Nanobody design against Mediator subunit 31

The target is Mediator of RNA polymerase II transcription subunit 31.

Target sequence: MAAAVAMETDDAGNRLRFQLELEFVQCLANPNYLNFLAQRGYFKDKAFVNYLKYLLYWKDPEYAKYLKYPQCLHMLELLQYEHFRKELVNAQCAKFIDEQQILHWQHYSRKRMRLQQALAEQQQQNNTSGK

Starting nanobody, numbered sequentially along the chain: QVQLQESGGGLVQAGGSLRLSCAASGSESGGFINGWYRQAPGKLRELVAAILFPGLSGYADSVKGRFTISRDNAKNTVYLQMNSLKAEDTAVYYCNAYSFEGRGRGEYWGQGTQVTVSS

The predicted pose of the binder on its target:
């Protein structure tokens, strides 16, 4: 083997790997994916669990800024605990997580809408009152 | 320390097929095998295919439709099925794995397996 080693990966390869990891890390926010992984025995594979630990680097703001769904980081942190991984085999655990995420987003959306309405109403009052 | 073992390389005629295998040795510290790279003399190492989960894989444009990456979780083994081989596929093929170590993230590489495609 020629040992003329260019140790760097080309730019296209680096982009592809980044895109795949980005997609994978965000999939960890999906309770159905977590349940599927648990039922297929992935969390019993020590190498896979160590890989989940490796993925914690996505918490660094330099990488976290690319996440469309930062709740995946919370799931990734929970996945570091053996008790959480064990509970994920039970489909009820995945259903509970899914319900909590839905309620969270519903609350957040209503809060934003009410704030936007309050700001719009306050702007209207200022305009109609004049000075 | 994680050791990766590639196999399946060799000499093959253009249009032929090869199947590469990569398995981790070192039972407790085995890395999660993530992909295949290749390097021809004087060139940068090129990502050929990566797999993070059976439904999540990606390929270099130069091999799309010809190569297929797959994973056998029971054996912690990743395969690269290479079909319709061309001369430009001639390279040393390496697998890699990622693992967390006590000092931080670890990236591990195999020794490589030569693939030579002749006309």
């Amino acid at each position: 083997m020629a040992a003329a080693v260019a140790m760097e990966t080309d730019d296209a390869g680096n982009r592809l790997r980044f895109q795949l990891e980005l997609e994978f890390v965000q999939c960890l926010a999906n309770p159905n994916y977590l349940n599927f992984l648990a039922q297929r025995g992935y969390f019993k594979d020590k190498a896979f669990v160590n890989y989940l630990k490796y993925l914690l680097y996505w918490k660094d703001p330099e990488y976290a800024k690319y996440l469309k769904y930062p709740q995946c980081l919370h799931m990734l942190e929970l996945l570091q605990y053996e008790h959480f991984r064990k509970e994920l085999v039970n489909a009820q655990c995945a259903k509970f997580i899914d319900e909590q995420q839905i309620l969270h987003w519903q609350h957040y959306s209503r809060k934003r809408m009410r704030l936007q309405q309050a700001l719009a109403e306050q702007q209207q009052q200022n305009n109609t009152s004049g000075k | 320390q994680v050791q990766l073992q590639e196999s399946g390389g060799g000499l093959v005629q253009a249009g032929g097929s090869l199947r590469l295998s990569c398995a981790a040795s070192g039972s407790e510290s085995g890395g999660f095998i993530n992909g295949w790279y290749r390097q021809a003399p004087g060139k940068l190492r090129e990502l050929v295919a990566a797999i993070l989960f059976p439904g999540l894989s990606g390929y270099a444009d130069s091999v799309k439709g010809r190569f297929t990456i797959s994973r056998d979780n029971a054996k912690n083994t990743v395969y690269l099925q290479m079909n319709s081989l061309k001369a430009e596929d001639t390279a040393v093929y390496y697998c890699n794995a990622y693992s967390f170590e006590g000092r931080g993230r670890g990236e591990y590489w195999g020794q490589g397996t030569q693939v030579t495609v002749s006309s």

All structures and binding effects described here are computed predictions, and none has been tested by experiment.

What happens when the starting nanobody, our reference, receives G30→S + S57→T? The mutant scores below it. In CDR1, glycine 30 only grazes the target's A47, while serine hydrogen-bonds to the target's D45. In CDR2, position 57 stays at the edge of the target's L20 with either side chain. Some contacts form elsewhere and others go, including that of the binder's L44 with the target's D10. A new hydrogen bond does not guarantee a better interface.

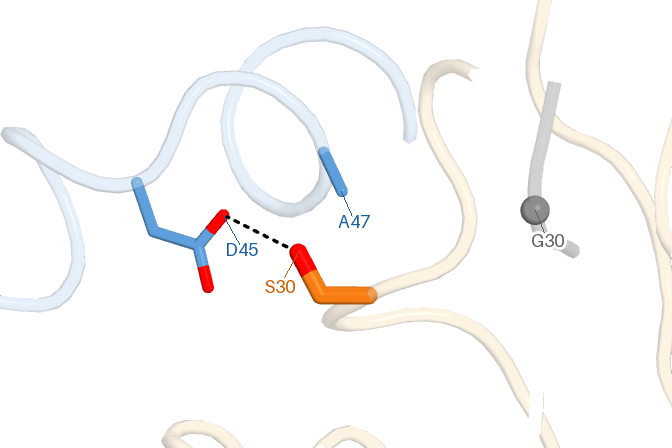
G30→S near the target's D45 and A47, with the old binder laid onto the new pose, the old side chain in gray, the new in orange and target residues in blue. These views use one predicted model apiece and draw its polar contacts as dashes; a bond that most other predictions lack is treated as absent in the text.

How does CDR3 respond to F100→I + R105→F? This pair also scores below the reference. Isoleucine keeps the phenylalanine's contacts with the target's K53 and Y54. At 105, arginine lies against the target's Y54 and Y57, but phenylalanine reaches only Y54. Lost reach or a smaller surface at 100 could be the cost, and the pair cannot tell us which.

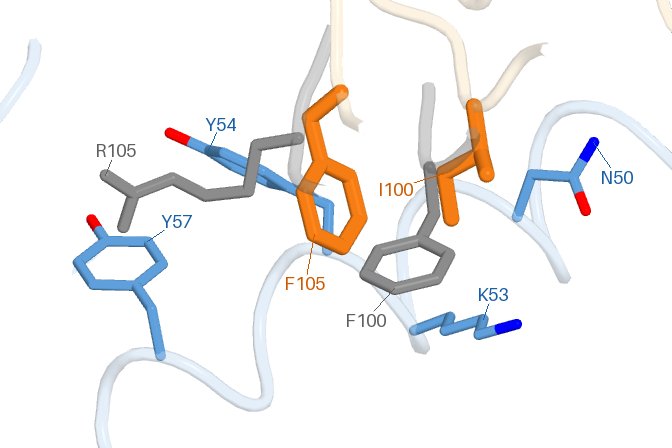
F100→I + R105→F with the target's N50, K53, Y54 and Y57.

What does G30→S do alone? It scores below the reference. The pose shifts, serine merely brushes the target's D45, and the binder's framework residue R45 loses its backbone hydrogen bond to the target's E8. Both mutants with serine here do worse, so the loop may benefit from glycine's backbone freedom.

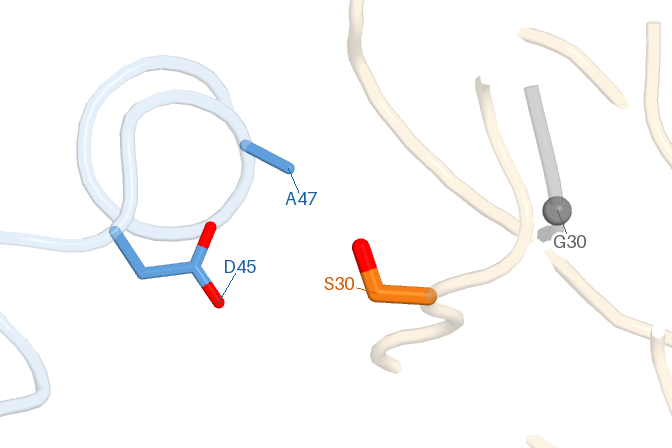
G30→S near the target's D45 and A47, with the old binder laid onto the new pose.

And L52→N, in CDR2? The score falls far below the reference. Leucine rests against L20, E21 and F24 on a target helix, whereas with asparagine the nanobody cannot be placed reliably. An amide may be a poor match for this largely greasy patch, though there are no dependable new contacts to check that against.

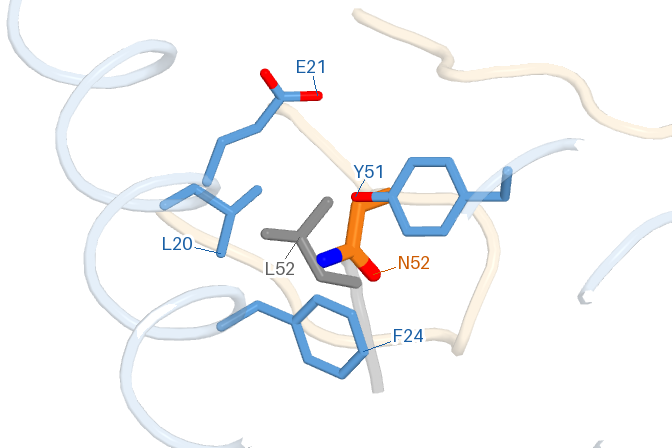
L52→N with the target's L20, E21, F24 and Y51.

Further along CDR2, what comes of Y59→M? This mutant scores far below the reference too, and its placement is uncertain. The tyrosine only skims the target's L16, so direct contacts do not explain so large an effect.

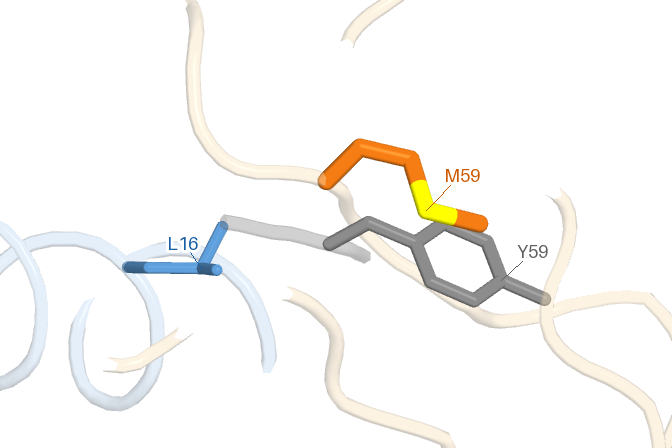
Y59→M beside the target's L16.

Suppose both positions change, as L52→M + Y59→D? The result scores below the reference but keeps a defined pose. Methionine preserves contact with the target's L20 and F24 and trades E21 for Y51, while aspartate, like tyrosine, hardly meets the target's L16. The binder's R45 also stops resting against the target's M7. Neither change can be blamed alone, but tyrosine at 59 is evidently not required for a modeled pose.

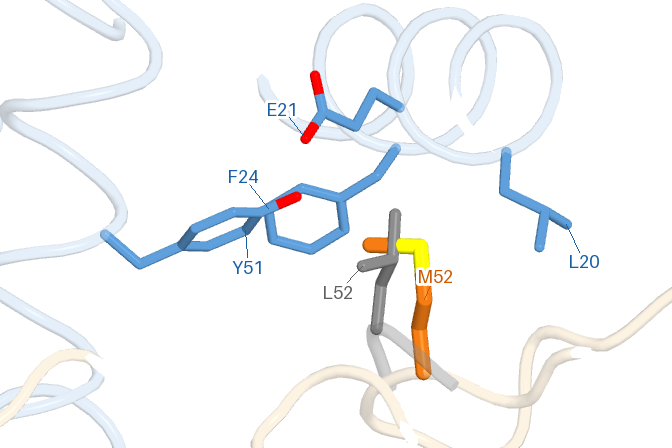
L52→M with the target's L20, E21, F24 and Y51.

What about the neighbors G58→N + Y59→R? They score far below the reference, leaving no trustworthy pose. Glycine 58 sits at the fringe of the target's L16 and L20. A side chain there might crowd the helix or strain CDR2, but arginine at 59 could equally be responsible.

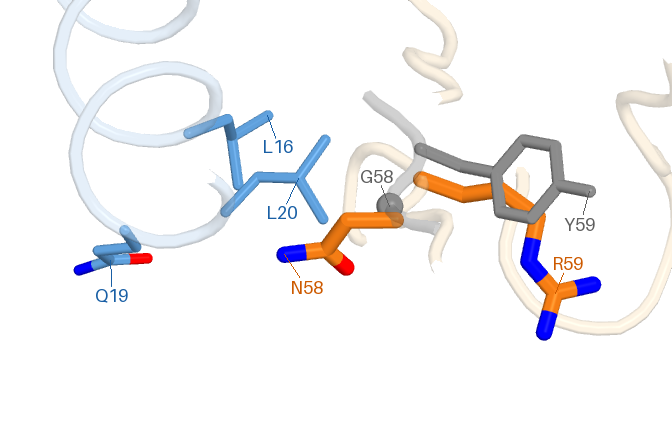
G58→N + Y59→R near the target's L16, Q19 and L20.

Where does L56→M + G106→V land? It scores above the reference and takes its place. In CDR2, leucine 56 contacts the target's L20, E23 and F24; methionine keeps E23 and F24, and the binder's nearby F53 gains the target's Y33. Position 106, in CDR3, has no lasting target contact before or after. Flexible methionine may let CDR2 settle better, or valine may restrain CDR3, and both are carried forward without separate credit.

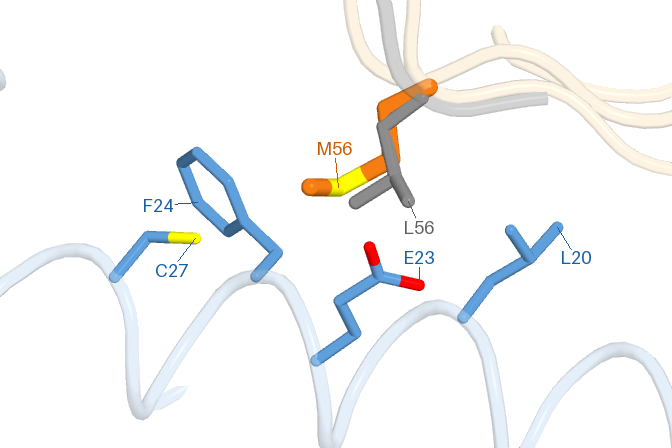
L56→M with the target's L20, E23, F24 and C27.

With those in place, what is the effect of F53→I in CDR2? The mutant scores above the reference and becomes the new one. Phenylalanine touches the target's F24, Y33 and Y42, while isoleucine touches Y33, L37 and Y42. The binder's N34 also settles against the target's R17 and Y51, although the binder's L44 leaves the target's D10. Here a single change earns the credit. A compact, branched hydrocarbon seems to fit among these target rings better than another ring does.

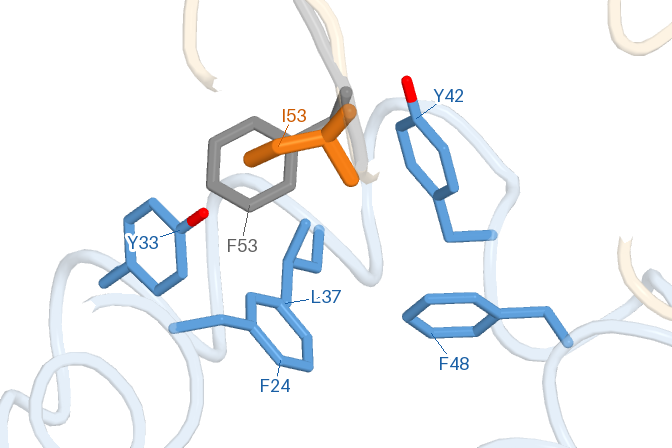
F53→I among the target's F24, Y33, L37, Y42 and F48.

How does CDR1 take E28→D + N34→D? The pair scores below the reference. Glutamate 28 forms a salt bridge with the target's K46, which the shorter aspartate scarcely reaches. Asparagine 34 hydrogen-bonds to the target's R17 and lies against it and Y51, but aspartate keeps only a glancing contact with R17. The pose shifts, and the binder's F32 and Y98 lose the target's Y51. Placing an acid near an arginine does not ensure a salt bridge.

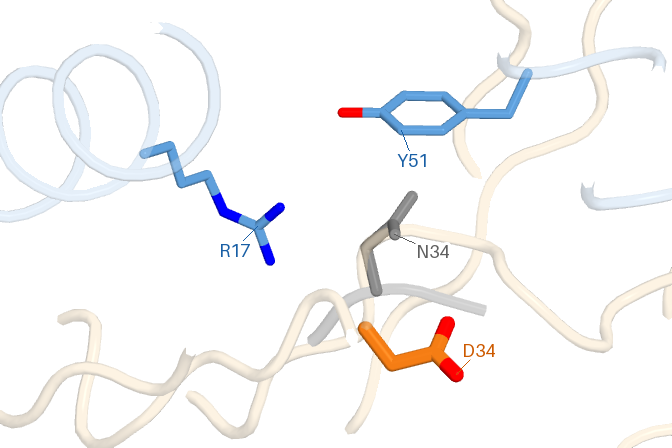
N34→D with the target's R17 and Y51.

What follows from P54→I in CDR2 + R105→Y in CDR3? The mutant scores far below the reference. Proline only grazes the target's Y42, whereas isoleucine presses against F24, Y42 and F48. Meanwhile, tyrosine 105 retains little of arginine's contact with the target's Y54 and loses Y57. The pose moves, and the binder's E28 loses its salt bridge. The added hydrophobic contact may come at the price of a loop shape set by proline, or the loss at 105 may outweigh it.

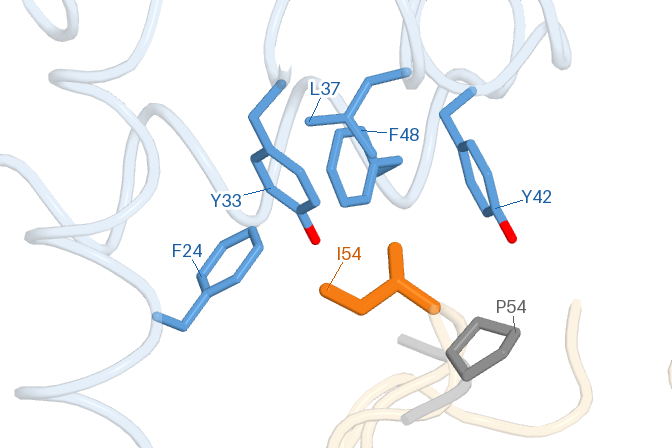
P54→I among the target's F24, Y33, L37, Y42 and F48.

What does E101→T do in CDR3? It scores below the reference. Neither residue makes a persistent target contact, so any explanation is indirect. The binder's F100 gains the target's N50 and Y51, while the binder's F32 and N34 lose contacts, which suggests that position 101 influences how the loops sit.

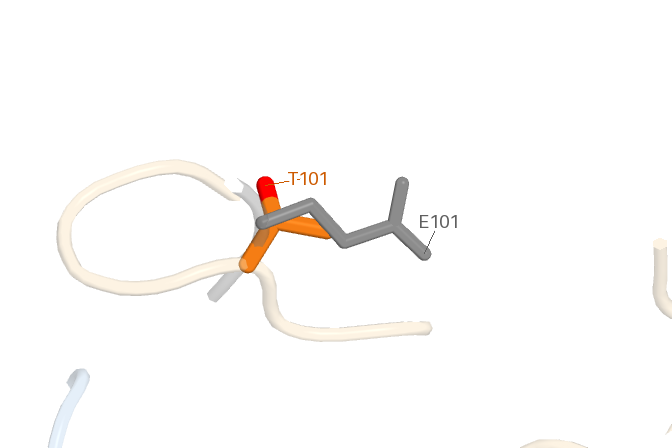
E101→T, with no target residue close enough to be drawn.

Returning to CDR1 and CDR2, how does N34→F + L52→T fare? It scores above the reference and replaces it. Both positions lose contact: phenylalanine 34 gives up the hydrogen bond to the target's R17 and the contact with Y51, and threonine 52 only skims the target's L20, where leucine meets L20, F24 and Y51. But the pose shifts. The binder's I33 now lies against the target's Y51, its Y37 hydrogen-bonds to the target's R17, and its L44 regains the target's D10, while its E28 and F32 lose contacts. The gain plausibly comes from this reseating, and neither change can claim it alone. Despite the asparagine result, position 52 can hold a polar residue in this setting.

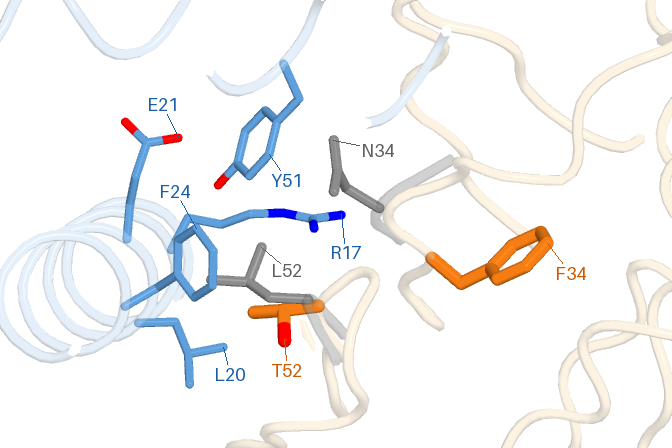
L52→T + N34→F with the target's R17, L20, E21, F24 and Y51.

From there, what do S57→G + E101→R bring? They score far below the reference. Position 57 stays marginal to the target's L20. In the current pose, the backbone of E101 hydrogen-bonds to the target's N50, whereas arginine only brushes A47 and N50. The binder's L44 and W109 lose their hold on the target's N-terminal loop, and the binder's E46 sits close to the similarly charged target D10. A looser CDR2 or a disturbed CDR3 could be behind these losses.

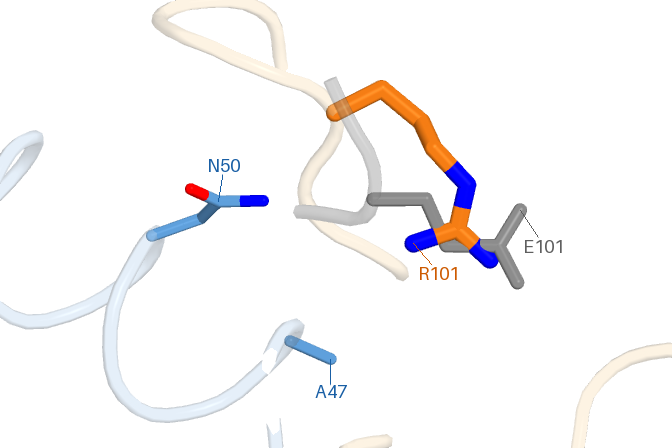
E101→R near the target's A47 and N50.

And what of P54→L + G58→I in CDR2? This mutant scores far below the reference, with no reliable placement. Proline 54 is by now nestled among the target's F24, L37, Y42 and F48, while glycine 58 remains at the fringe of the target's L16 and L20. Every mutant replacing either residue does much worse, hinting that they shape the loop, although neither is ever changed alone.

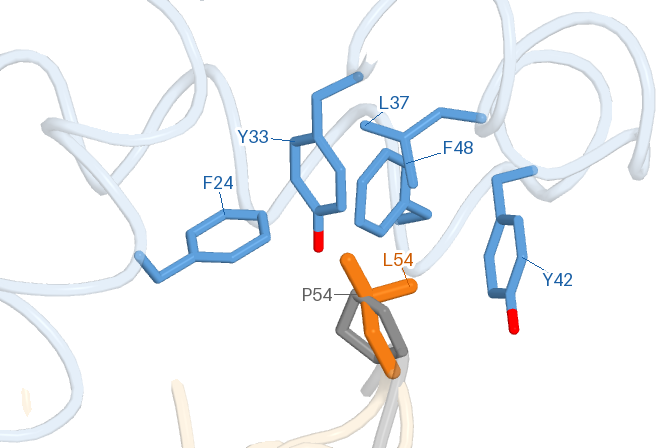
P54→L among the target's F24, Y33, L37, Y42 and F48.

The best design therefore carries N34→F + L52→T + F53→I + L56→M + G106→V. It scores far above the starting nanobody, and its interface is predicted with confidence.

Final sequence: QVQLQESGGGLVQAGGSLRLSCAASGSESGGFIFGWYRQAPGKLRELVAAITIPGMSGYADSVKGRFTISRDNAKNTVYLQMNSLKAEDTAVYYCNAYSFEGRGRVEYWGQGTQVTVSS

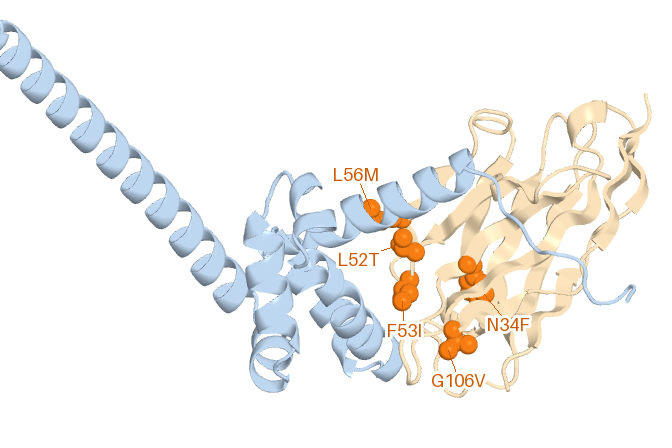
The final complex, with the target in pale blue, the binder in pale orange and side chains that differ from the start as orange spheres.

So what does this target want from a binder? The predictions favor compact hydrophobic residues, the binder's I53 and P54, against the patch formed by the target's F24, L37, Y42, F48 and Y51, with flexible M56 beside the target's E23 and F24. The binder's I33 and aromatic F100 cover the target's Y51. Backbone groups at binder positions 100 and 101 hydrogen-bond to the target's N50, and the long R105 side chain reaches the target's Y54. The target's R17 takes hydrogen bonds from the binder's polar Y37 and N96, with the ring of Y98 alongside, and the target's D45 takes one from the binder's S29.

The framework matters too. Binder residues 44 to 47 hold the target's M7 to D10 loop through side-chain contact and backbone hydrogen bonds, helped by Y37 and W109, while the binder's hydrophobic L47 lies against the target's G13, L16 and R17.

In the binder, the predictions favor keeping G30, Y59 and E101 and, on the weaker evidence of paired changes, P54, S57, G58 and R105. They disfavor asparagine at 52, shortening E28 together with an acid at 34, and, tentatively, a ring in place of R105. Above all, they favor a well-seated whole over an extra contact at any one position.